A tyrosine on one of the target's helices was the landmark of this site, with aliphatic side chains beside it and a β-strand nearby offering backbone hydrogen bonds. The target was peptidoglycan-binding protein ArfA from the Burkholderia cepacia complex, and the binder was a nanobody. All structures and changes in binding described here were predicted, not measured.

Target sequence: MLSERADHTYSQVSVTGFTDSVGSDDYNLALSKRRAESVAAYLKAHGLKTDSLTVTGRGKADPVASNATPEGRATNRRVEISLTR

Starting nanobody: QVQLVESGGGLVQAGGSLRLSCAASRRTSIILVAAWFRQAPGKEREFVAKILFVDDSTTYGDSVKGRFTISRDKGKNTVYLQMDSLKPEDTAVYYCAADKNEYYSILTSGYGYWGQGTQVTVSS

The predicted pose of the binder on its target:
């Protein structure tokens, strides 16, 4: 990743994409999955090693901020990384 | 653990240029986004620019668009802010921020790692 040592080695890695509430459910599921896939590919190219890699798009699910404001929608657009050693 | 250190701040006349640097610890496991924020005396911390590491896409605050450029050196774990056509209104402490998650947010709450800040002063 930014280290050349085995500190990038994990037993499980989960990469989960999310969108804001704008657009159809199907569109957002596909978009969130594509963004998660891009992040996962980046991590693998930069030294991530894992026995189990799960890449998921959740679309509009699990907002962490209000979708009523531009700032909240930007906060909901994200890719979250979960790491287990 | 991530440690961010800013450098390159200083005093410059209006119309001048400065380049800020933000270096991350080589022990950093994962960083997918970096940003610059600034805070002038008596004001809230303001978003300046961000870069997403996956595709190097960038976003700028309206007050700096066209004058500031964020970039990074992939080999040195360093993020830069090139500041051109500086105005007295750009006077502030500039902070580097970063996070392991790829956030599109311009809010401070989206960033888990912060530097101590570097002062930029633009005189008229």
């Amino acid at each position: 990743m930014l280290s050349e040592r085995a500190d990038h080695t994990y037993s499980q890695v989960s990469v989960t994409g999310f969108t804001d509430s704008v657009g159809s459910d199907d569109y957002n599921l596909a978009l969130s999955k594509r963004r998660a896939e891009s992040v996962a590919a980046y991590l693998k190219a930069h030294g991530l090693k894992t026995d189990s890699l799960t890449v998921t798009g959740r679309g509009k699910a699990d907002p962490v901020a209000s979708n009523a404001t531009p700032e909240g929608r930007a906060t909901n657009r994200r890719v979250e990384i979960s790491l287990t050693r | 653990q991530v440690q961010l250190v800013e450098s390159g701040g200083g005093l410059v006349q209006a119309g001048g240029s400065l380049r800020l640097s933000c270096a991350a610890s080589r022990r950093t496991s994962i960083i997918l986004v970096a940003a610059w924020f600034r805070q002038a005396p008596g004001k809230e911390r303001e978003f300046v620019a961000k870069i997403l590491f996956v595709d190097d896409s960038t976003t700028y605050g309206d007050s700096v668009k066209g004058r500031f450029t964020i970039s990074r050196d992939k080999g040195k774990n360093t993020v830069y802010l090139q500041m051109d056509s500086l105005k007295p209104e750009d006077t502030a402490v500039y902070y580097c921020a970063a996070d392991k998650n790829e956030y599109y947010s311009i809010l401070t709450s989206g960033y888990g790692y912060w530097g101590q800040g570097t002062q930029v002063t633009v005189s008229s």

Numbering is sequential along each chain, with no antibody scheme. At the start, binder L32 and V54 lay against that tyrosine, target Y42, while CDR3 followed the target from I81 back to E71. Each variant was compared with its parent, the best design up to that point.

## Variant 1: E102D

E102D in CDR3 ranked far worse than the parent. The glutamate had rested against target V39 and V79 and paired its backbone with that of V79, whereas the variant could not be placed reliably. Aspartate keeps the charge but is one methylene shorter, so reach probably mattered here.

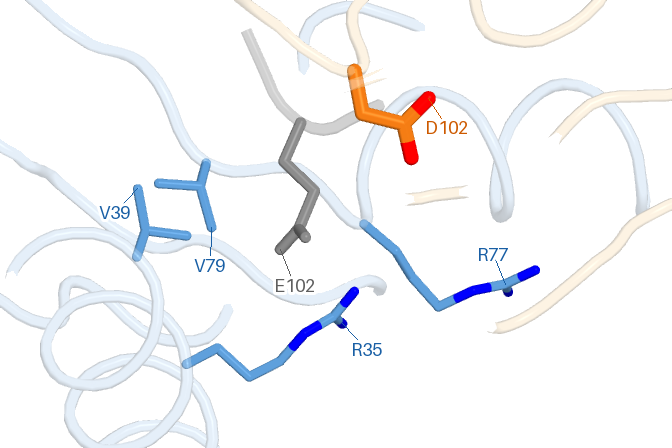
E102D, with the old side chain gray, the new one orange, and target R35, V39, R77 and V79 blue. Each close-up shows one of several predicted models, with close polar atoms joined by dashes; the discussion ignores those that don't recur across predictions.

## Variant 2: L107I

With L107I, also in CDR3, computed binding went down sharply. Leucine had leaned on target E71, and with isoleucine no dependable binding mode emerged. Branching closer to the backbone may have disturbed the loop, though that contact hardly explains so large an effect.

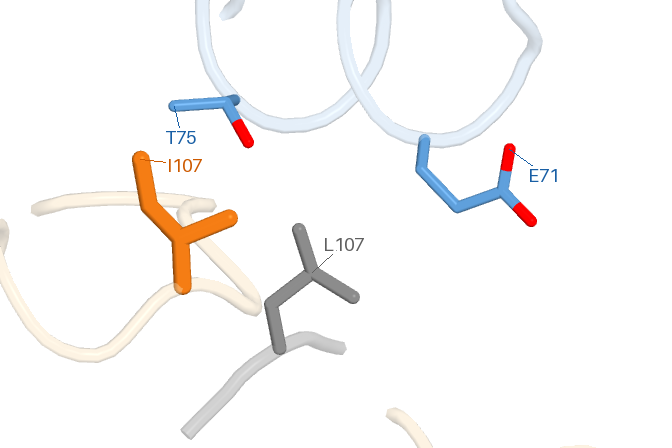
L107I beside target E71 and T75.

## Variant 3: R26K

R26K in CDR1 left the ranking essentially unchanged and was not kept. Neither arginine nor lysine touched the target consistently, and the substitution preserved a long, positive side chain.

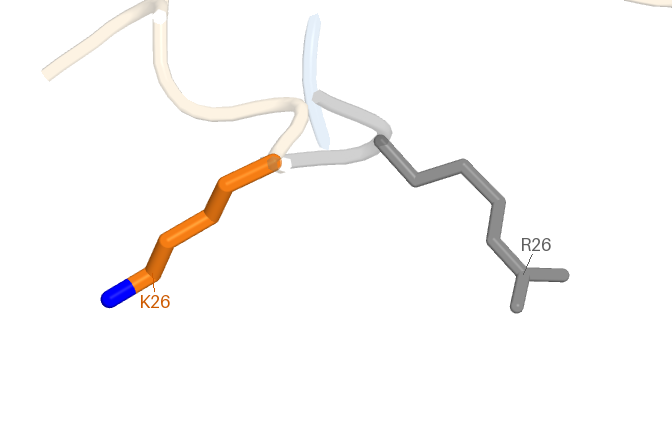
R26K, with the old binder laid onto the new pose and no target residue near enough to draw.

## Variant 4: L52I

The CDR2 substitution L52I ranked about level with the parent, which stayed. Neither isomer made lasting contact with the target, which may be why this position tolerated a swap that position 107 had not.

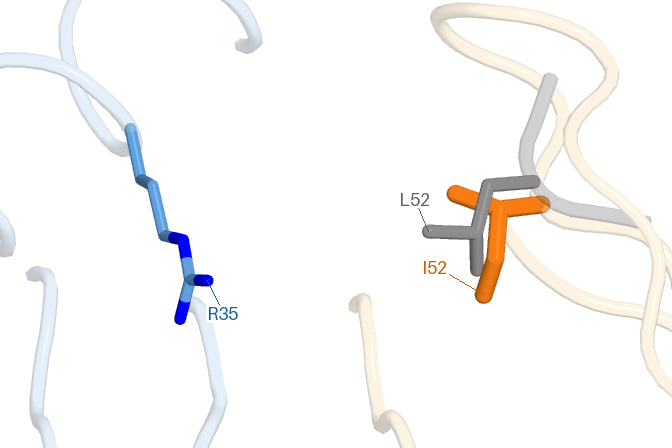
L52I with target R35.

## Variant 5: F53V

F53V in CDR2 improved the modelled interface and was carried forward. Phenylalanine had only grazed target Y42, while valine settled against both Y42 and M1. Elsewhere, binder Y104 gained packing against target R35. The smaller hydrophobic side chain plausibly let the nanobody seat more closely.

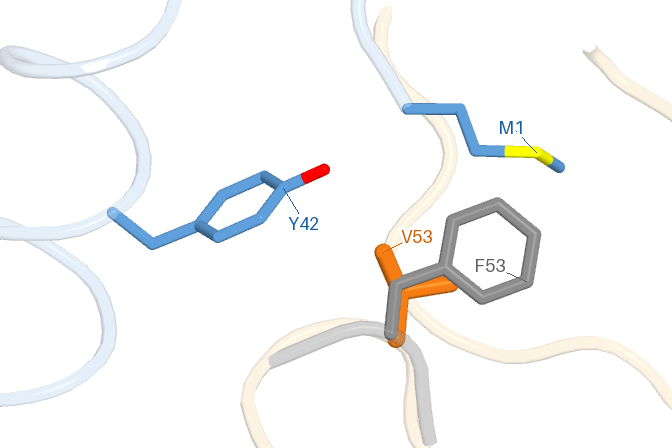
F53V with target M1 and Y42.

## Variant 6: R27K+L32S

The CDR1 pair R27K+L32S ranked far worse. Binder R27 had merely brushed target S3, but L32 had nestled against Y42 and I81, and the variant had no convincing placement. Putting a small polar serine on that hydrophobic patch was the likelier cause, although neither substitution was tested alone.

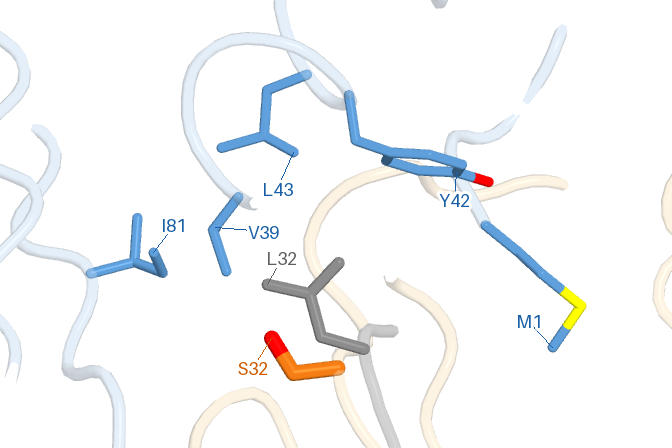
L32S, laid onto the earlier design's pose, with target M1, V39, Y42, L43 and I81.

## Variant 7: V53W

Computed binding went down with V53W. Tryptophan retained valine's contacts with target M1 and Y42 and even added a hydrogen bond to the M1 backbone, so the contacts alone did not explain the drop. Since phenylalanine had also ranked below valine, aromatic bulk seemed a poor fit here.

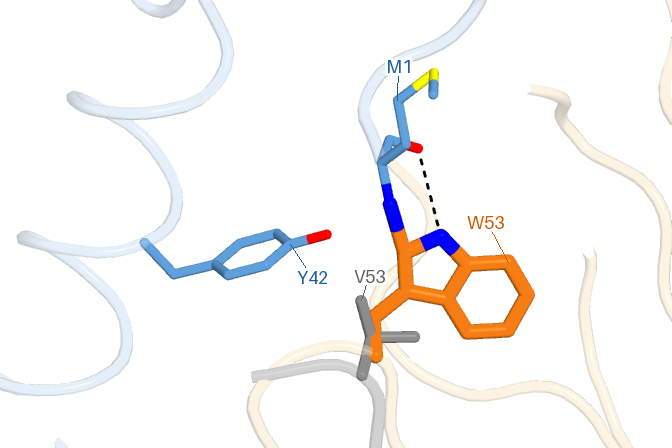
V53W next to target M1 and Y42.

## Variant 8: V53N

V53N made the modelled interface deteriorate severely. Where valine had sat against target M1 and Y42, asparagine left the complex without a trustworthy arrangement. The two are similar in size, which suggested that this spot needed nonpolar character as well as compactness.

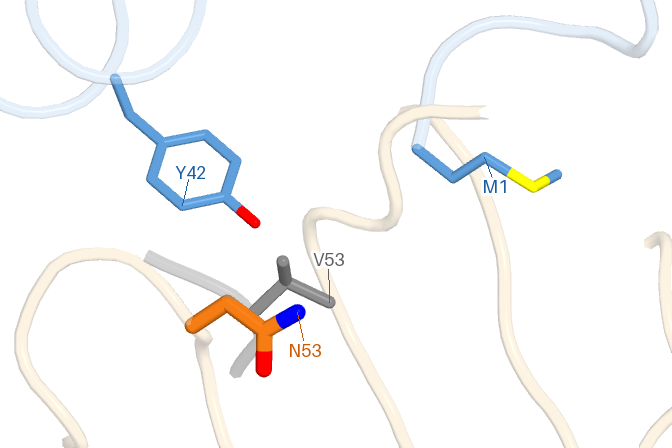
V53N alongside target M1 and Y42.

## Variant 9: S105Y

S105Y in CDR3 ranked far below the parent. Serine had fitted against target T75 and hydrogen-bonded to it, but the tyrosine variant could not be positioned with confidence. Tyrosine carries its hydroxyl much farther out, on a ring that probably lacked room.

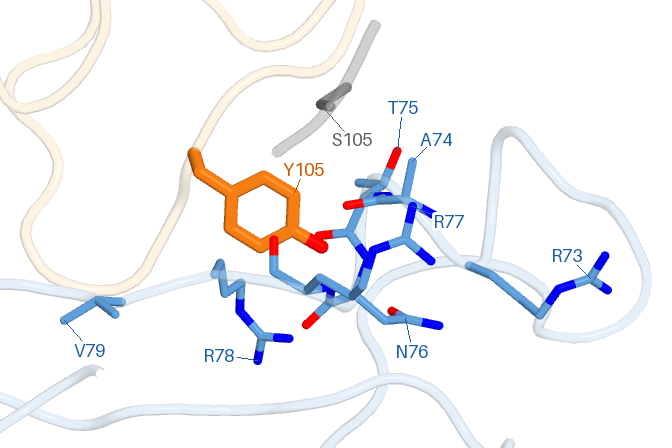
S105Y, laid onto the earlier design's pose, with target R73 through V79.

## Variant 10: I30L

The CDR1 substitution I30L ranked worse. Isoleucine had bridged target L2, L43 and L83, whereas leucine held only L43. Binder N77 also lost its contact with target M1, and binder Y104 its hydrogen bond to R35. With hydrophobicity nearly unchanged, side-chain shape was the likely difference.

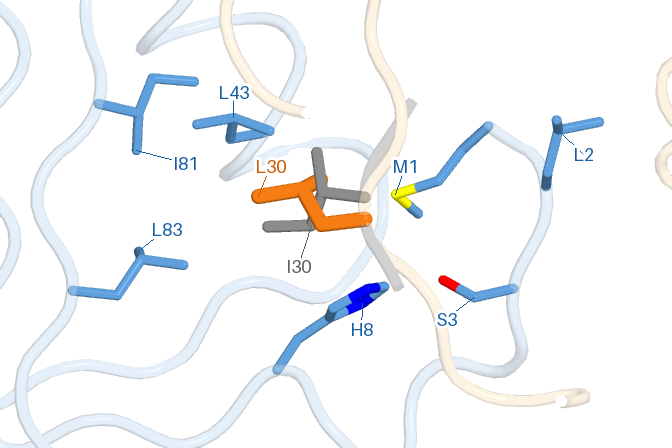
I30L among target residues including L2, L43, I81 and L83.

## Variant 11: T28A+S29E

Computed binding went up with T28A+S29E in CDR1, and this became the parent. Position 28 still skimmed target S3 and A6, now joined by H8. Position 29 stayed loosely near M1, L2 and S3, and as glutamate also approached H8, Y10 and R85. Attraction to the positive R85 may have helped, but all these contacts were marginal, and neither substitution could be credited alone.

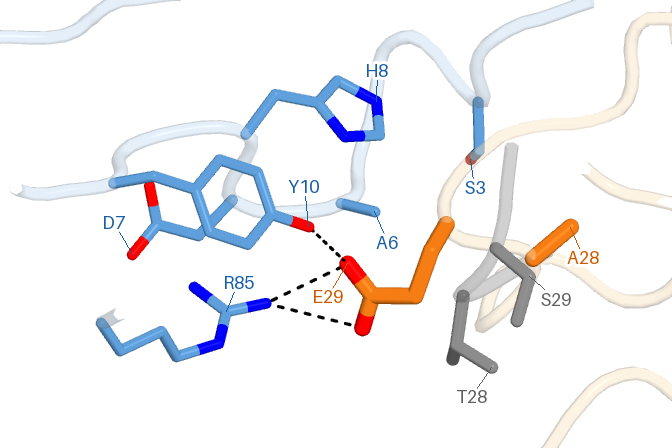
T28A+S29E with target S3, A6, D7, H8, Y10 and R85.

## Variant 12: R26L

R26L ranked better and was kept. In this parent, unlike earlier, binder R26 reached the target, making a backbone hydrogen bond with S3 and lying against the like-charged R5. Leucine exchanged those contacts for packing against target M1 and L2, while binder I30 and K100 both gained packing against I81. Relief of charge repulsion and a better hydrophobic match probably contributed, and the earlier lysine would have offered neither.

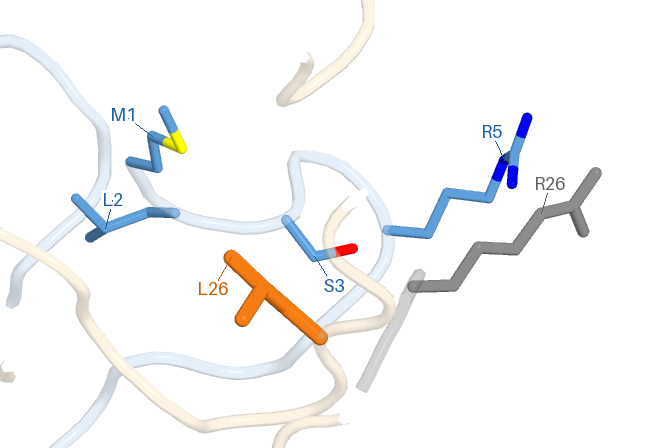
R26L with target M1, L2, S3 and R5.

## Variant 13: N101D+Y103Q

The modelled interface deteriorated greatly with N101D+Y103Q in CDR3. Aspartate preserved asparagine's contact with target E80 and its hydrogen bond to the I81 backbone. Glutamine, however, only grazed R78 and E80, where tyrosine had lain against R78. Binder I106 picked up target E71, but binder L26, I30 and N77 lost L2, I81 and M1, respectively. Either an acid beside E80 or the missing aromatic ring could have been responsible.

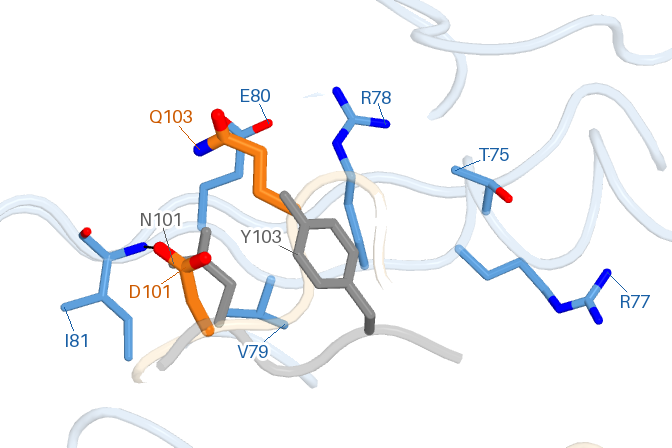
N101D+Y103Q with target residues including R78, E80 and I81.

## Variant 14: I30T

I30T sent computed binding steeply down. By now the isoleucine touched target L2, L43, I81 and L83, and threonine gave no reliable complex. Threonine keeps the β-branch but is smaller and carries a hydroxyl, presumably a poor match for such an aliphatic cluster.

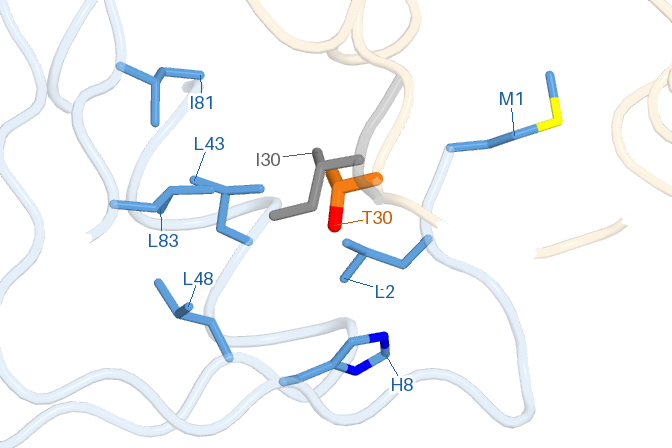
I30T amid target residues including L2, L43, I81 and L83.

## Variant 15: A28L+Y104F

A28L+Y104F, spanning CDR1 and CDR3, ranked worse. Leucine replaced alanine's glancing contacts with packing and a backbone hydrogen bond at target E4, while binder L26 came away from M1 and L2. Phenylalanine stayed against target R35 and R77 and kept the backbone pairing with R77, but lost tyrosine's hydrogen bond to R35. The cost may have come from the missing hydroxyl, the rearrangement around CDR1, or both.

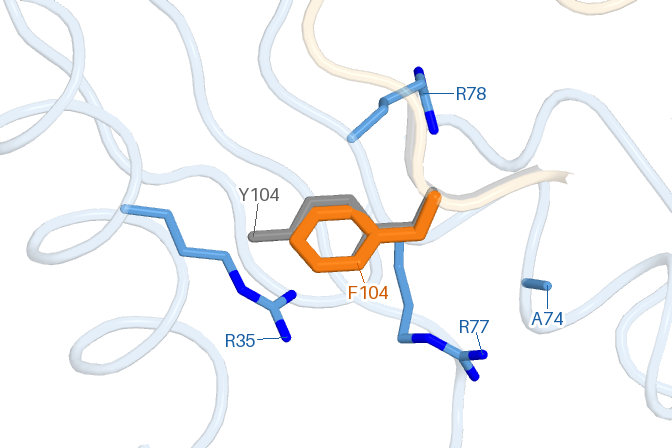
Y104F with target R35, A74, R77 and R78.

## Variant 16: L26I+N101F

Computed binding fell a long way with L26I+N101F. Isoleucine kept target M1 and made a backbone hydrogen bond with S3, but let go of L2. Phenylalanine still lay against target E80, yet without asparagine's amide it made no hydrogen bond to the I81 backbone. Binder I30 and K100 also lost their packing against I81, and E102 against V39. A loosened hold on the strand was a plausible cause, though the two substitutions were not separated.

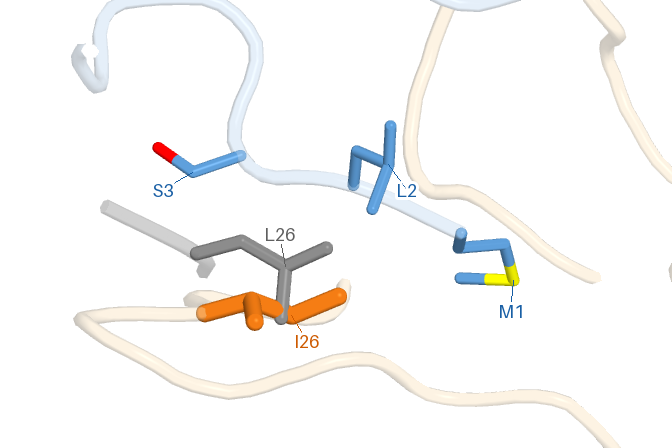
L26I near target M1, L2 and S3.

## Variant 17: V53A+Y103R

V53A+Y103R ranked much worse than the parent. Alanine maintained the contacts with target M1 and Y42, whereas arginine replaced tyrosine's packing against R78 with a nearby like charge. Binder E102 gained packing against target V79, but L26 lost L2, and I30 and K100 lost I81. Repulsion from R78 was the more obvious suspect, although a cost from the smaller alanine could not be excluded.

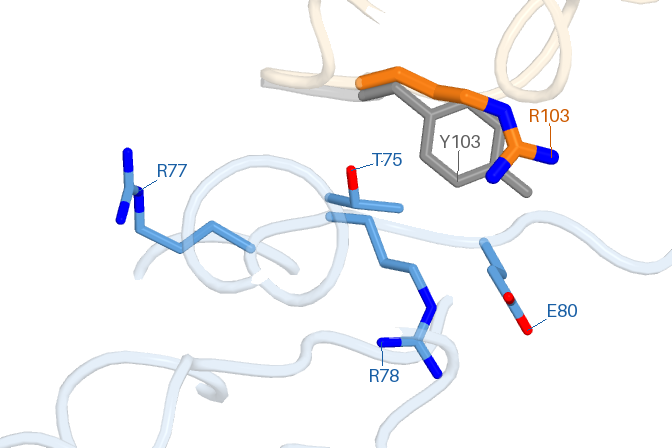
Y103R with target T75, R77, R78 and E80.

## What the predictions favored

The best design was variant 12, which carried R26L+T28A+S29E+F53V. It ranked far better than the starting nanobody and had a confidently predicted interface.

Final nanobody: QVQLVESGGGLVQAGGSLRLSCAASLRAEIILVAAWFRQAPGKEREFVAKILVVDDSTTYGDSVKGRFTISRDKGKNTVYLQMDSLKPEDTAVYYCAADKNEYYSILTSGYGYWGQGTQVTVSS

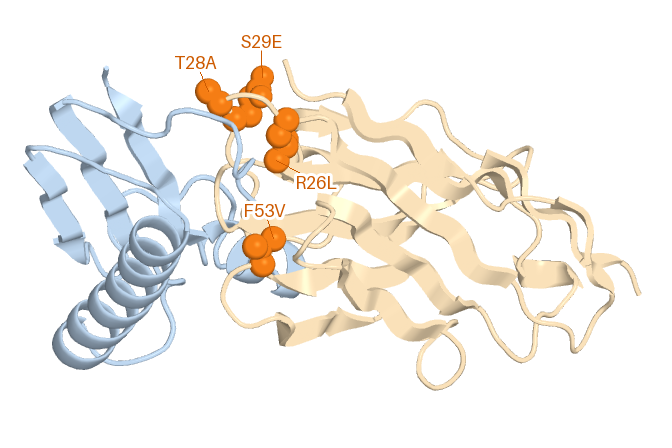
The whole final complex, with the target pale blue, the binder pale orange and side chains that differ from the start as orange spheres.

In CDR1 and CDR2, the predictions favored well-fitted aliphatic side chains. Binder L26 covered target M1 and L2, I30 reached the cluster of L2, L43, I81 and L83, and L32, V53 and V54 gathered around Y42. Shape appeared to count, since isoleucine outranked leucine at 30 and valine outranked the aromatics tried at 53. At the rim, A28 and E29 were favored as a pair.

In CDR3, they favored the starting residues. Binder N101, E102 and Y104 hydrogen-bonded to the target backbone at I81, V79 and R77. The rings of Y103 and Y104 lay against target arginines, the small S105 bonded to T75, and L107 rested on E71.

The predictions argued against polar residues at binder positions 30 and 53, and probably 32, and against bulky rings at 53 and 105. Like charge near target R5 also looked unfavorable, as it did near R78 and E80, though the evidence there came only from paired substitutions. Even conservative changes at contacting positions, such as E102D and L107I, carried large predicted costs.